The surface this nanobody covers belongs to a serine hydrolase domain-containing protein from the grasses (Poaceae). It takes in one face of a helix, where hydrophobic side chains lie among lysines and glutamates, and a neighbouring strand that runs into a proline-containing loop.

The target sequence is: MGSLAGGVGARRPRFLCLHGFRTSGEIMRKQVVGKWPAEVTARLDLVFADAPFPAEGKSDVHGIFEPPYYEWFQFDKGFTEYRNFDKCLAYIEELMIKEGPFDGLMGFSQGSILSGALPGLQEQVS

The starting nanobody is: QVQLVESGGGLVQVGGSLRLSCVVSGSVSSLLGMGWYRQAPGKRREMVADILFDDDTSYAGSVKGRFTISRDNAKKTSYLQMNNVKPEDTGVYYCRLLGLRTYWGQGTQVTVSS

Backbone model:
Amino acid sequence: MGSLAGGVGARRPRFLCLHGFRTSGEIMRKQVVGKWPAEVTARLDLVFADAPFPAEGKSDVHGIFEPPYYEWFQFDKGFTEYRNFDKCLAYIEELMIKEGPFDGLMGFSQGSILSGALPGLQEQVS
Amino acid sequence: QVQLVESGGGLVQVGGSLRLSCVVSGSVSSLLGMGWYRQAPGKRREMVADILFDDDTSYAGSVKGRFTISRDNAKKTSYLQMNNVKPEDTGVYYCRLLGLRTYWGQGTQVTVSS
């Protein structure tokens, strides 16, 4: 943590982690813990959240990771509009209020769209 | 330790009504909503209804207009009022707690008979 956390002591940077389409917080945790170097994950305070909506169809990880699977928002049949996008933003903002403060957001796939769309927080870990 | 306890299930006649309750016990760091799911024999568990922190509700199309979800935050309790029940409403009903981590109850059986 180059800069250092601005706080006193050894507080680790705290990130809210938003999983990918039709996966889960637990799946993202397993992917991060399983693939990232332990010395990196040990230096971060990673918080993995489940999206509010159950998956409405099949997941690409079925047979690899166990259900349940969740979605942050849905696409319409033409993939031209999002359904529940505003609702999921409100949900994430409330989660950040209740579980915060956070130093940043981290997202996989669908979750990365949300991390780019949310005001106020940016990833602070390189 | 967080636990979800469903109650109120049982036998109900076609066209009748039943009210399910789900009580959350233990410490929860955040409570962003509650929901109800059901699983009929031989089928996947499906969403029935949910209610979020701002009282926004959503329903499966098959129950819309017949079922109503509500909550009492002081009691950490969710309710599912089931009206005009049909044979296809038969199944095990599970409570879900929405928040940082998802929690599930053990389920309560609802059986609709004619």
């Amino acid at each position: 943590m180059g800069s250092l956390a601005g706080g006193v002591g050894a507080r680790r940077p705290r990130f809210l982690c938003l999983h990918g389409f039709r996966t889960s917080g637990e799946i993202m945790r397993k992917q991060v813990v399983g693939k990232w170097p332990a010395e990196v994950t040990a230096r971060l305070d990673l918080v993995f959240a489940d999206a509010p909506f159950p998956a409405e169809g099949k997941s690409d990880v079925h047979g690899i990771f166990e259900p349940p699977y969740y979605e942050w928002f849905q696409f319409d049949k033409g993939f031209t509009e999002y359904r529940n996008f505003d609702k999921c933003l409100a949900y994430i903002e409330e989660l950040m209020i209740k579980e915060g403060p956070f130093d940043g957001l981290m997202g996989f796939s669908q979750g990365s769209i949300l991390s780019g769309a949310l005001p106020g927080l940016q990833e602070q870990v390189s | 330790q967080v636990q979800l306890v469903e109650s109120g299930g049982g036998l109900v006649q076609v066209g009748g009504s039943l009210r399910l309750s789900c009580v959350v016990s233990g410490s929860v760091s955040s409570l962003l909503g509650m929901g109800w799911y059901r699983q009929a024999p031989g089928k996947r568990r499906e969403m029935v209804a949910d209610i979020l922190f701002d009282d926004d509700t959503s329903y499966a199309g098959s129950v819309k207009g017949r079922f109503t979800i509500s909550r009492d935050n002081a009691k950490k309790t969710s309710y599912l009022q089931m009206n005009n029940v049909k044979p296809e409403d038969t199944g095990v009903y599970y409570c879900r707690l929405l928040g940082l981590r998802t929690y599930w109850g053990q389920g309560t059986q609802v059986t609709v008979s004619s």

All structures and binding outcomes here come from computation, and none has been measured. Residues are numbered sequentially along each chain, not by an antibody scheme. Each design is made from, and compared with, the best one so far, which I call the baseline.

We begin with D50E in CDR2, which gives a predicted gain and becomes the baseline. The binder's Asp50 only grazes target Pro52, whereas the longer glutamate brushes Pro52, Phe53 and Pro54 along the target loop. Binder Thr57 also gains a backbone hydrogen bond to target Lys87. Since the charge is unchanged, the extra reach is the likely benefit.

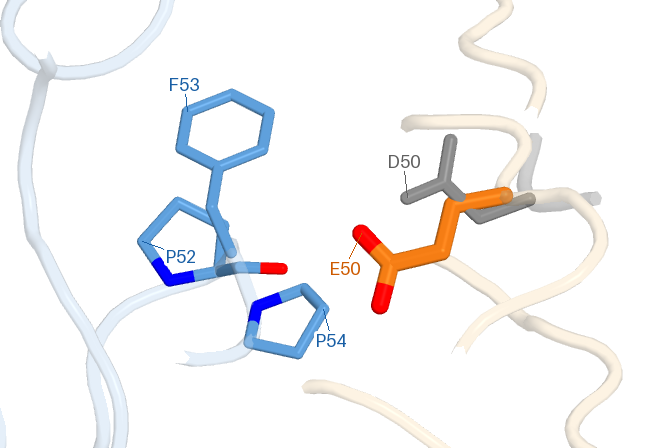
D50E beside target Pro52, Phe53 and Pro54, with the old side chain in gray, the new one in orange and target residues in blue. Dashes in these pictures mark polar contacts in a single prediction; the description keeps to bonds found in a majority of the models.

F53Y, also in CDR2, gives a large predicted loss. The binder's Phe53 rests against Ala90 and Glu94 of the target helix, and with tyrosine the model cannot place the nanobody reliably. The added hydroxyl may be hard to accommodate there, though there is no dependable structure to check that against.

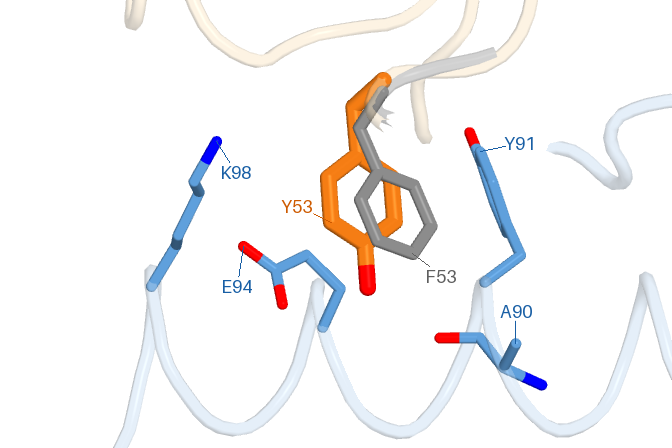
F53Y laid onto the earlier design's pose, with target Ala90, Tyr91, Glu94 and Lys98.

Pairing F53W with L100T in CDR3 makes the nanobody far less likely to bind, by the model. In the baseline, binder Leu100 lies among target Val47, Ala49, Leu95 and Glu99, between strand and helix. This design shrinks that side chain while enlarging the ring at 53, and no trustworthy complex emerges. The pair alone cannot tell us which mutation is responsible.

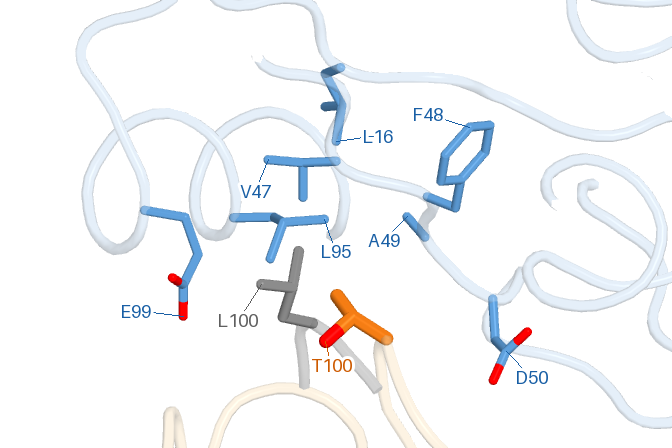
L100T with target Leu16, Val47, Phe48, Ala49, Asp50, Leu95 and Glu99.

E50W is expected to hurt badly, so the binder keeps Glu50. The glutamate only skims target Pro52, Phe53 and Pro54, and one might expect an indole to stack well on such rings. Instead the binding mode becomes uncertain, perhaps because the bulk does not fit or because the negative charge matters.

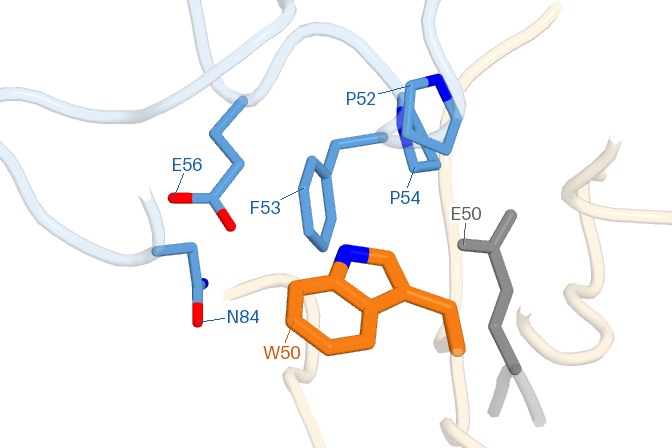
E50W with target Pro52, Phe53, Pro54, Glu56 and Asn84.

With F53W alone, predicted affinity is about the same, and the baseline stands. Tryptophan keeps the contacts with target Ala90 and Glu94 and extends to Tyr91. Against that, hydrogen bonds from binder Leu31, Thr57 and Arg96 to target Lys98, Lys87 and Ala51, respectively, disappear, so the effects may cancel. This points to L100T, alone or in combination, as the difficulty in the earlier pair.

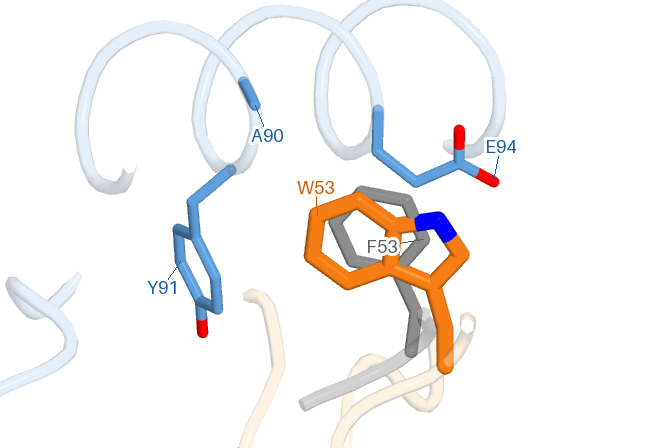
F53W with target Ala90, Tyr91 and Glu94.

In CDR1, L32H brings a large predicted loss. The binder's Leu32 nestles among Tyr91, Glu94, Leu95 and Lys98 on the target helix, and the histidine design has no well-defined docking. A flat, polar ring is probably a poor substitute in a site lined by an aromatic ring, a leucine and the carbon stems of charged residues.

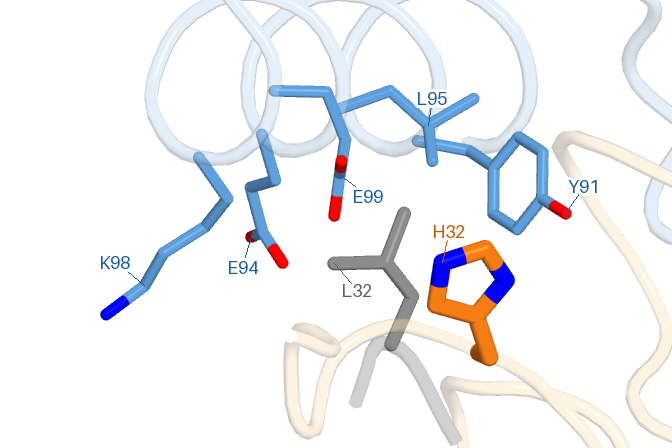
L32H with target Tyr91, Glu94, Leu95, Lys98 and Glu99.

The next design combines S30E in CDR1 with L98I in CDR3, and its predicted affinity is far lower. Binder Ser30 lies against target Lys98 and hydrogen bonds to Glu99, while binder Leu98 sits on target Pro52 and Tyr91. The model finds no convincing arrangement for the double mutant. Repulsion between the glutamates is plausible, as is a poor fit for the β-branched isoleucine, but the two are not separated.

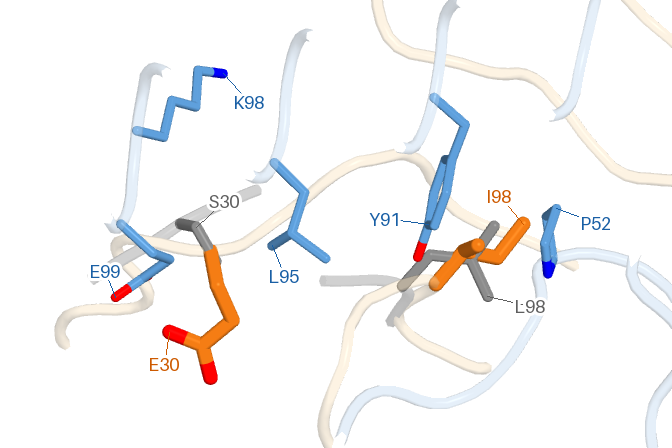
S30E and L98I laid onto the earlier design's pose, with target Pro52, Tyr91, Leu95, Lys98 and Glu99.

L100I is expected to hurt, and it is not kept. Isoleucine retains leucine's contacts with target Val47, Leu95 and Glu99 and adds a main-chain hydrogen bond with target Asp50, but gives up Ala49. Over in CDR2, Thr57 and Ser58 lose their hydrogen bonds to target Lys87, which suggests that the different branching shifts how the nanobody sits.

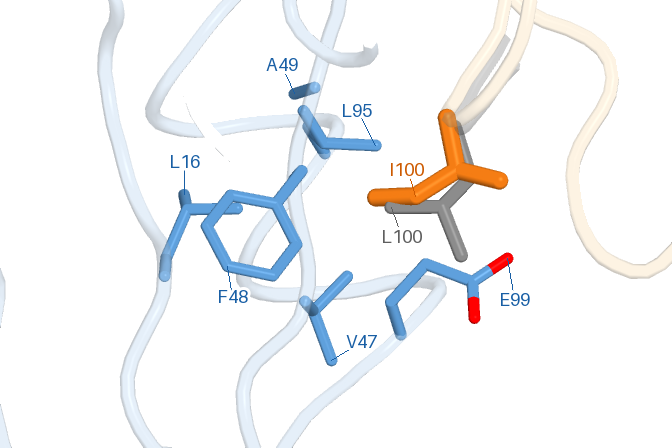
L100I with target Leu16, Val47, Phe48, Ala49, Leu95 and Glu99.

G33I in CDR1 raises predicted affinity and joins D50E in the baseline. Glycine has no consistent contact with the target, and isoleucine only just reaches target Pro52 and Tyr91. More happens elsewhere: binder Arg101 gains a salt bridge to target Glu26 and a hydrogen bond to the Phe48 backbone, and binder Trp104 settles on target Pro54. Meanwhile binder Asp56 loses its salt bridge to target Lys87, and binder Leu31 its backbone bond to target Lys98. My inference is that isoleucine works indirectly, by supporting CDR3 in a different position.

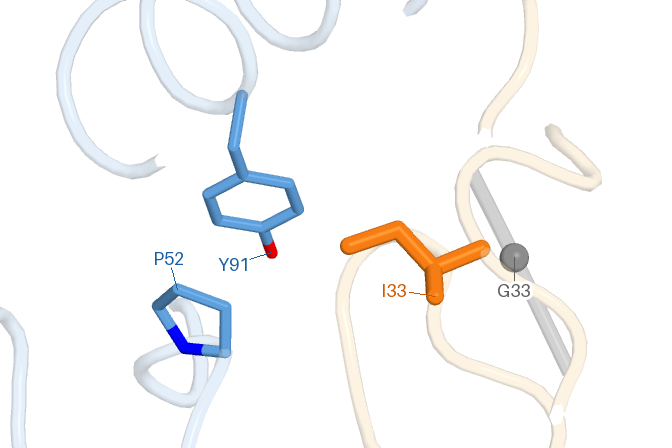
G33I with target Pro52 and Tyr91.

With L100E, the model finds binding far less likely. Binder Leu100 now touches target Val47, Phe48, Ala49 and Leu95, and its backbone pairs with that of target Asp50. The glutamate design cannot be docked with any certainty, probably because burying a carboxylate among those hydrophobic residues, near target Glu99, costs too much.

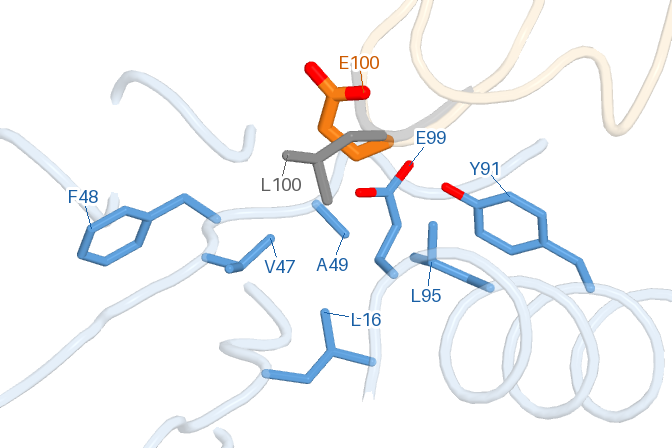
L100E with target Leu16, Val47, Phe48, Ala49, Tyr91, Leu95 and Glu99.

F53N lowers predicted affinity. Asparagine makes a hydrogen bond to target Glu94, but the ring's packing against Ala90 and Glu94 is gone. A polar contact that must compete with water apparently does not repay the lost aromatic surface.

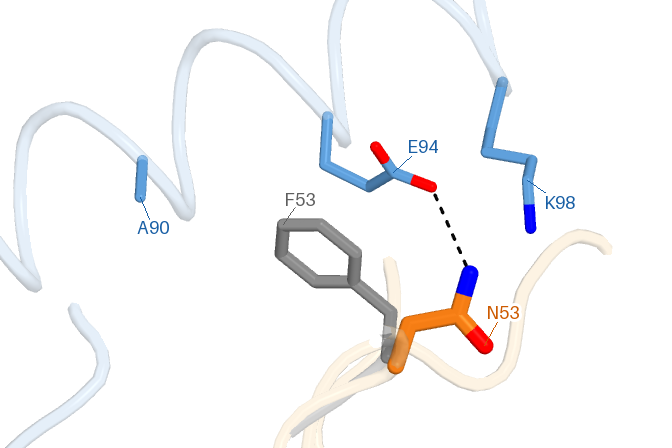
F53N with target Ala90, Glu94 and Lys98.

Together, the CDR3 mutations L98D and T102Y are expected to hurt severely. Binder Leu98 covers target Pro52 and Tyr91, while binder Thr102 hydrogen bonds to target Asp50 and leans on Tyr70. No reliable complex is obtained after the change. Either a charge on the hydrophobic patch or a bulky ring in place of the small hydrogen-bonding residue could account for that.

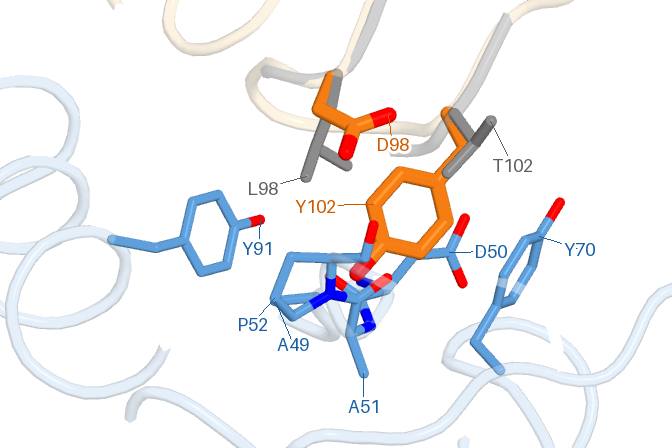
L98D and T102Y laid onto the earlier design's pose, with target Ala49, Asp50, Ala51, Pro52, Tyr70 and Tyr91.

F53W and L100T come up together again, now on the baseline carrying Ile33, and give a large predicted gain. Both are carried forward. Binder Trp53 adds target Tyr91 to the contacts with Ala90 and Glu94. Binder Thr100 gives up target Val47, Phe48 and Leu95, keeps Ala49 and the main-chain pairing with Asp50, and gains a backbone hydrogen bond to Tyr91. Next door, binder Arg101 now lies against target Gly25, Glu26 and Phe48, although binder Ser30 loses touch with target Lys98.

This design differs from the earlier F53W and L100T design only by G33I, so the pair's effect depends on position 33. Possibly, once Ile33 has repositioned CDR3, a smaller residue at 100 lets the loop settle closer.

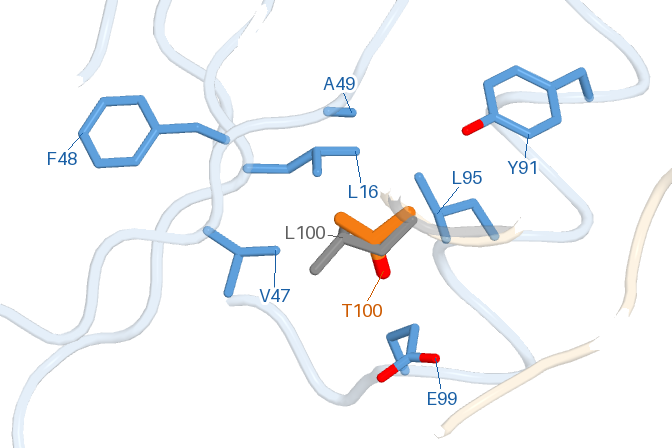
L100T with target Leu16, Val47, Phe48, Ala49, Tyr91, Leu95 and Glu99.

Predicted affinity falls steeply with G99Y plus T100I. Binder Tyr99 reaches target Leu95 and hydrogen bonds to Glu99, but lacks glycine's backbone bond to Tyr91. Binder Ile100 keeps its backbone bonds and trades target Ala49 for Val47, Leu95 and Glu99. Elsewhere, binder Ser30 loses its hydrogen bond to target Glu99, and binder Arg101 moves away from target Gly25 and Arg29. The added bulk seems to displace existing interactions, though neither mutation can be blamed alone.

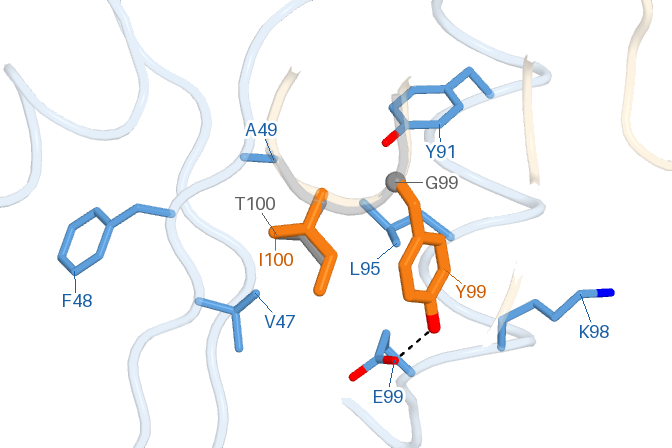
G99Y and T100I with target Val47, Phe48, Ala49, Tyr91, Leu95, Lys98 and Glu99.

D56S in CDR2 leaves predicted affinity essentially unchanged and is not adopted. The binder's Asp56 has been without its salt bridge to target Lys87 since G33I, and neither it nor serine makes a lasting contact here, which fits the neutral result.

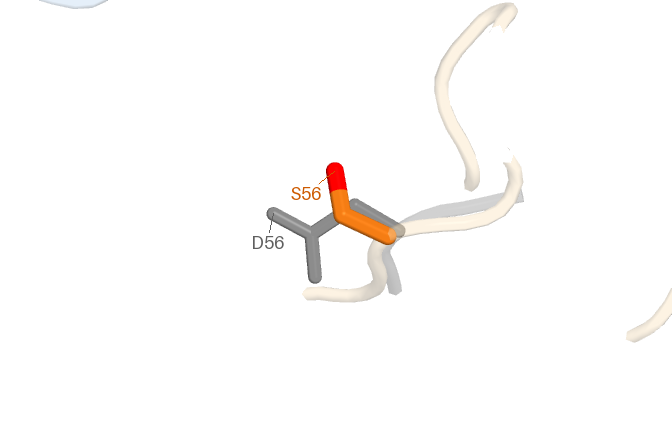
D56S, with no target residue close enough to be drawn.

A design with W53K and G99V is much less likely to bind, according to the model. Lysine forms a salt bridge with target Glu94 in place of tryptophan's broad contact with Ala90, Tyr91 and Glu94. Binder Val99 keeps the backbone bond to target Tyr91, but Thr100 loses its own, and Arg101 no longer lies against target Gly25 and Glu26. New packing by binder Ser30, Ile33 and Leu52 does not appear to compensate. The missing ring, crowding in CDR3, or both may be responsible.

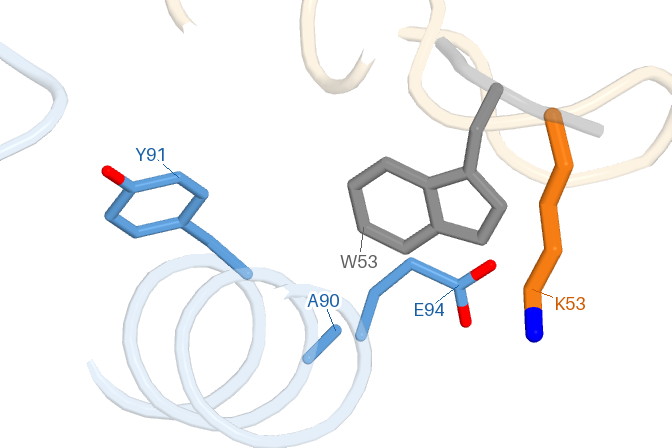
W53K with target Ala90, Tyr91 and Glu94.

The reversion T100L gives a predicted loss, so threonine stays. Leucine recovers the contacts with target Val47, Phe48 and Leu95, but the backbone bond to Tyr91 goes, as does the packing of binder Arg101 against target Glu26. This isolates a contribution from Thr100: with Ile33 and Trp53 present, the fit of the loop seems to count for more than extra hydrophobic contact.

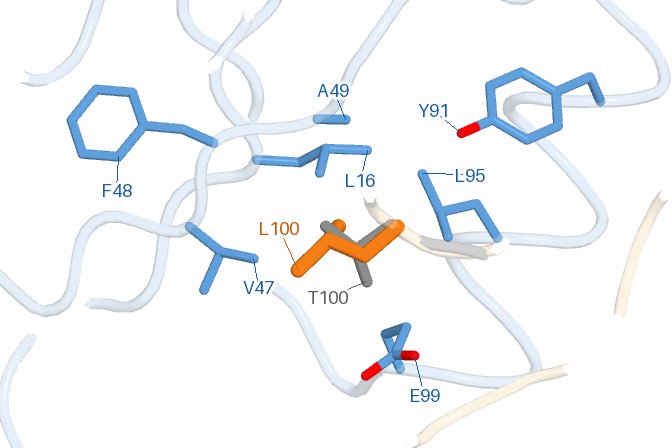
T100L with target Leu16, Val47, Phe48, Ala49, Tyr91, Leu95 and Glu99.

L52M in CDR2 is expected to make little difference, and the baseline stays. The binder's Leu52 only brushes target Lys87, and methionine finds no regular partner, so this side chain probably contributes little to the interface.

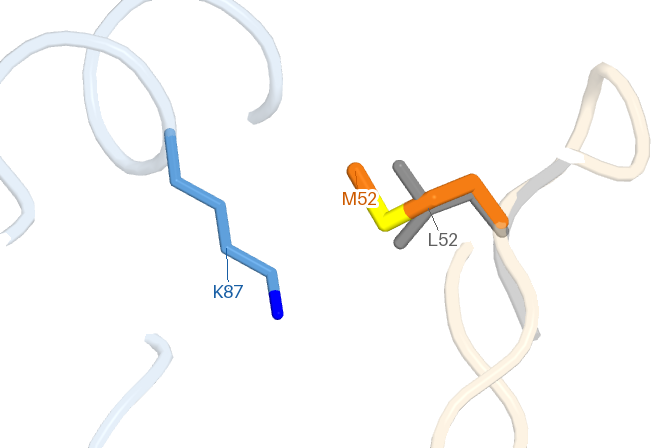
L52M with target Lys87.

The best design overall therefore carries G33I, D50E, F53W and L100T. Its predicted affinity is far higher than that of the starting nanobody, and its interface is modelled with confidence.

Its sequence is: QVQLVESGGGLVQVGGSLRLSCVVSGSVSSLLIMGWYRQAPGKRREMVAEILWDDDTSYAGSVKGRFTISRDNAKKTSYLQMNNVKPEDTGVYYCRLLGTRTYWGQGTQVTVSS

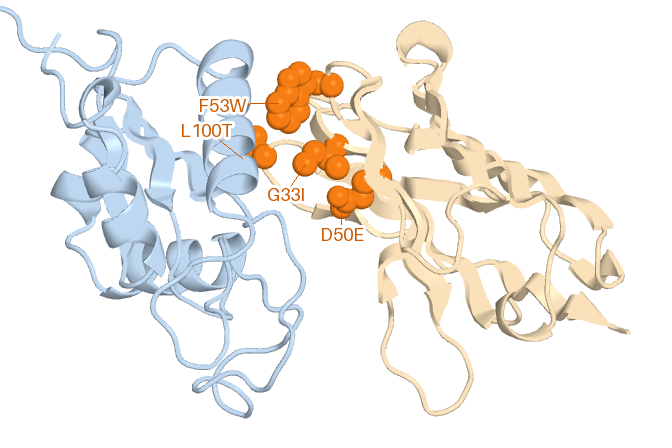
The whole final complex, with the target in pale blue, the binder in pale orange and the side chains that differ from the start as orange spheres.

Along the target helix, the predictions favor hydrophobic cover with polar contacts at the edges. That means leucine at binder position 32, against target Tyr91 and Leu95, and phenylalanine or tryptophan at 53, over target Ala90 and Glu94. At one end, binder Ser29 and Ser30 hydrogen bond to target Glu99. At the other, glutamate is the preferred residue among those tried at binder position 50, and it forms a salt bridge with target Lys87 in the final model. Binder positions 52 and 56 tolerate the mutations tried.

Along the target strand and loop, the predictions favor a close-fitting CDR3 that makes good use of its backbone. Binder Leu98 covers target Pro52 and Tyr91, the small Gly99, Thr100 and Thr102 supply hydrogen bonds to target Tyr91 and Asp50, and Arg101 reaches target Glu26. Framework Tyr37 and Trp104 rest on target Pro54. Isoleucine at binder position 33 appears to support this arrangement, and threonine at 100 is favored over leucine only in the design that has it.

The changes to avoid, by the model, are histidine at binder position 32, tryptophan at 50, tyrosine or asparagine at 53, and glutamate or isoleucine at 100. Acids at 30 or 98, isoleucine at 98, lysine at 53 and larger residues at 99 or 102 are also suspect, though each appears only in a double mutant. On this surface a new contact is no assurance of a predicted gain, and a mutation set aside on one baseline can be worth trying on another.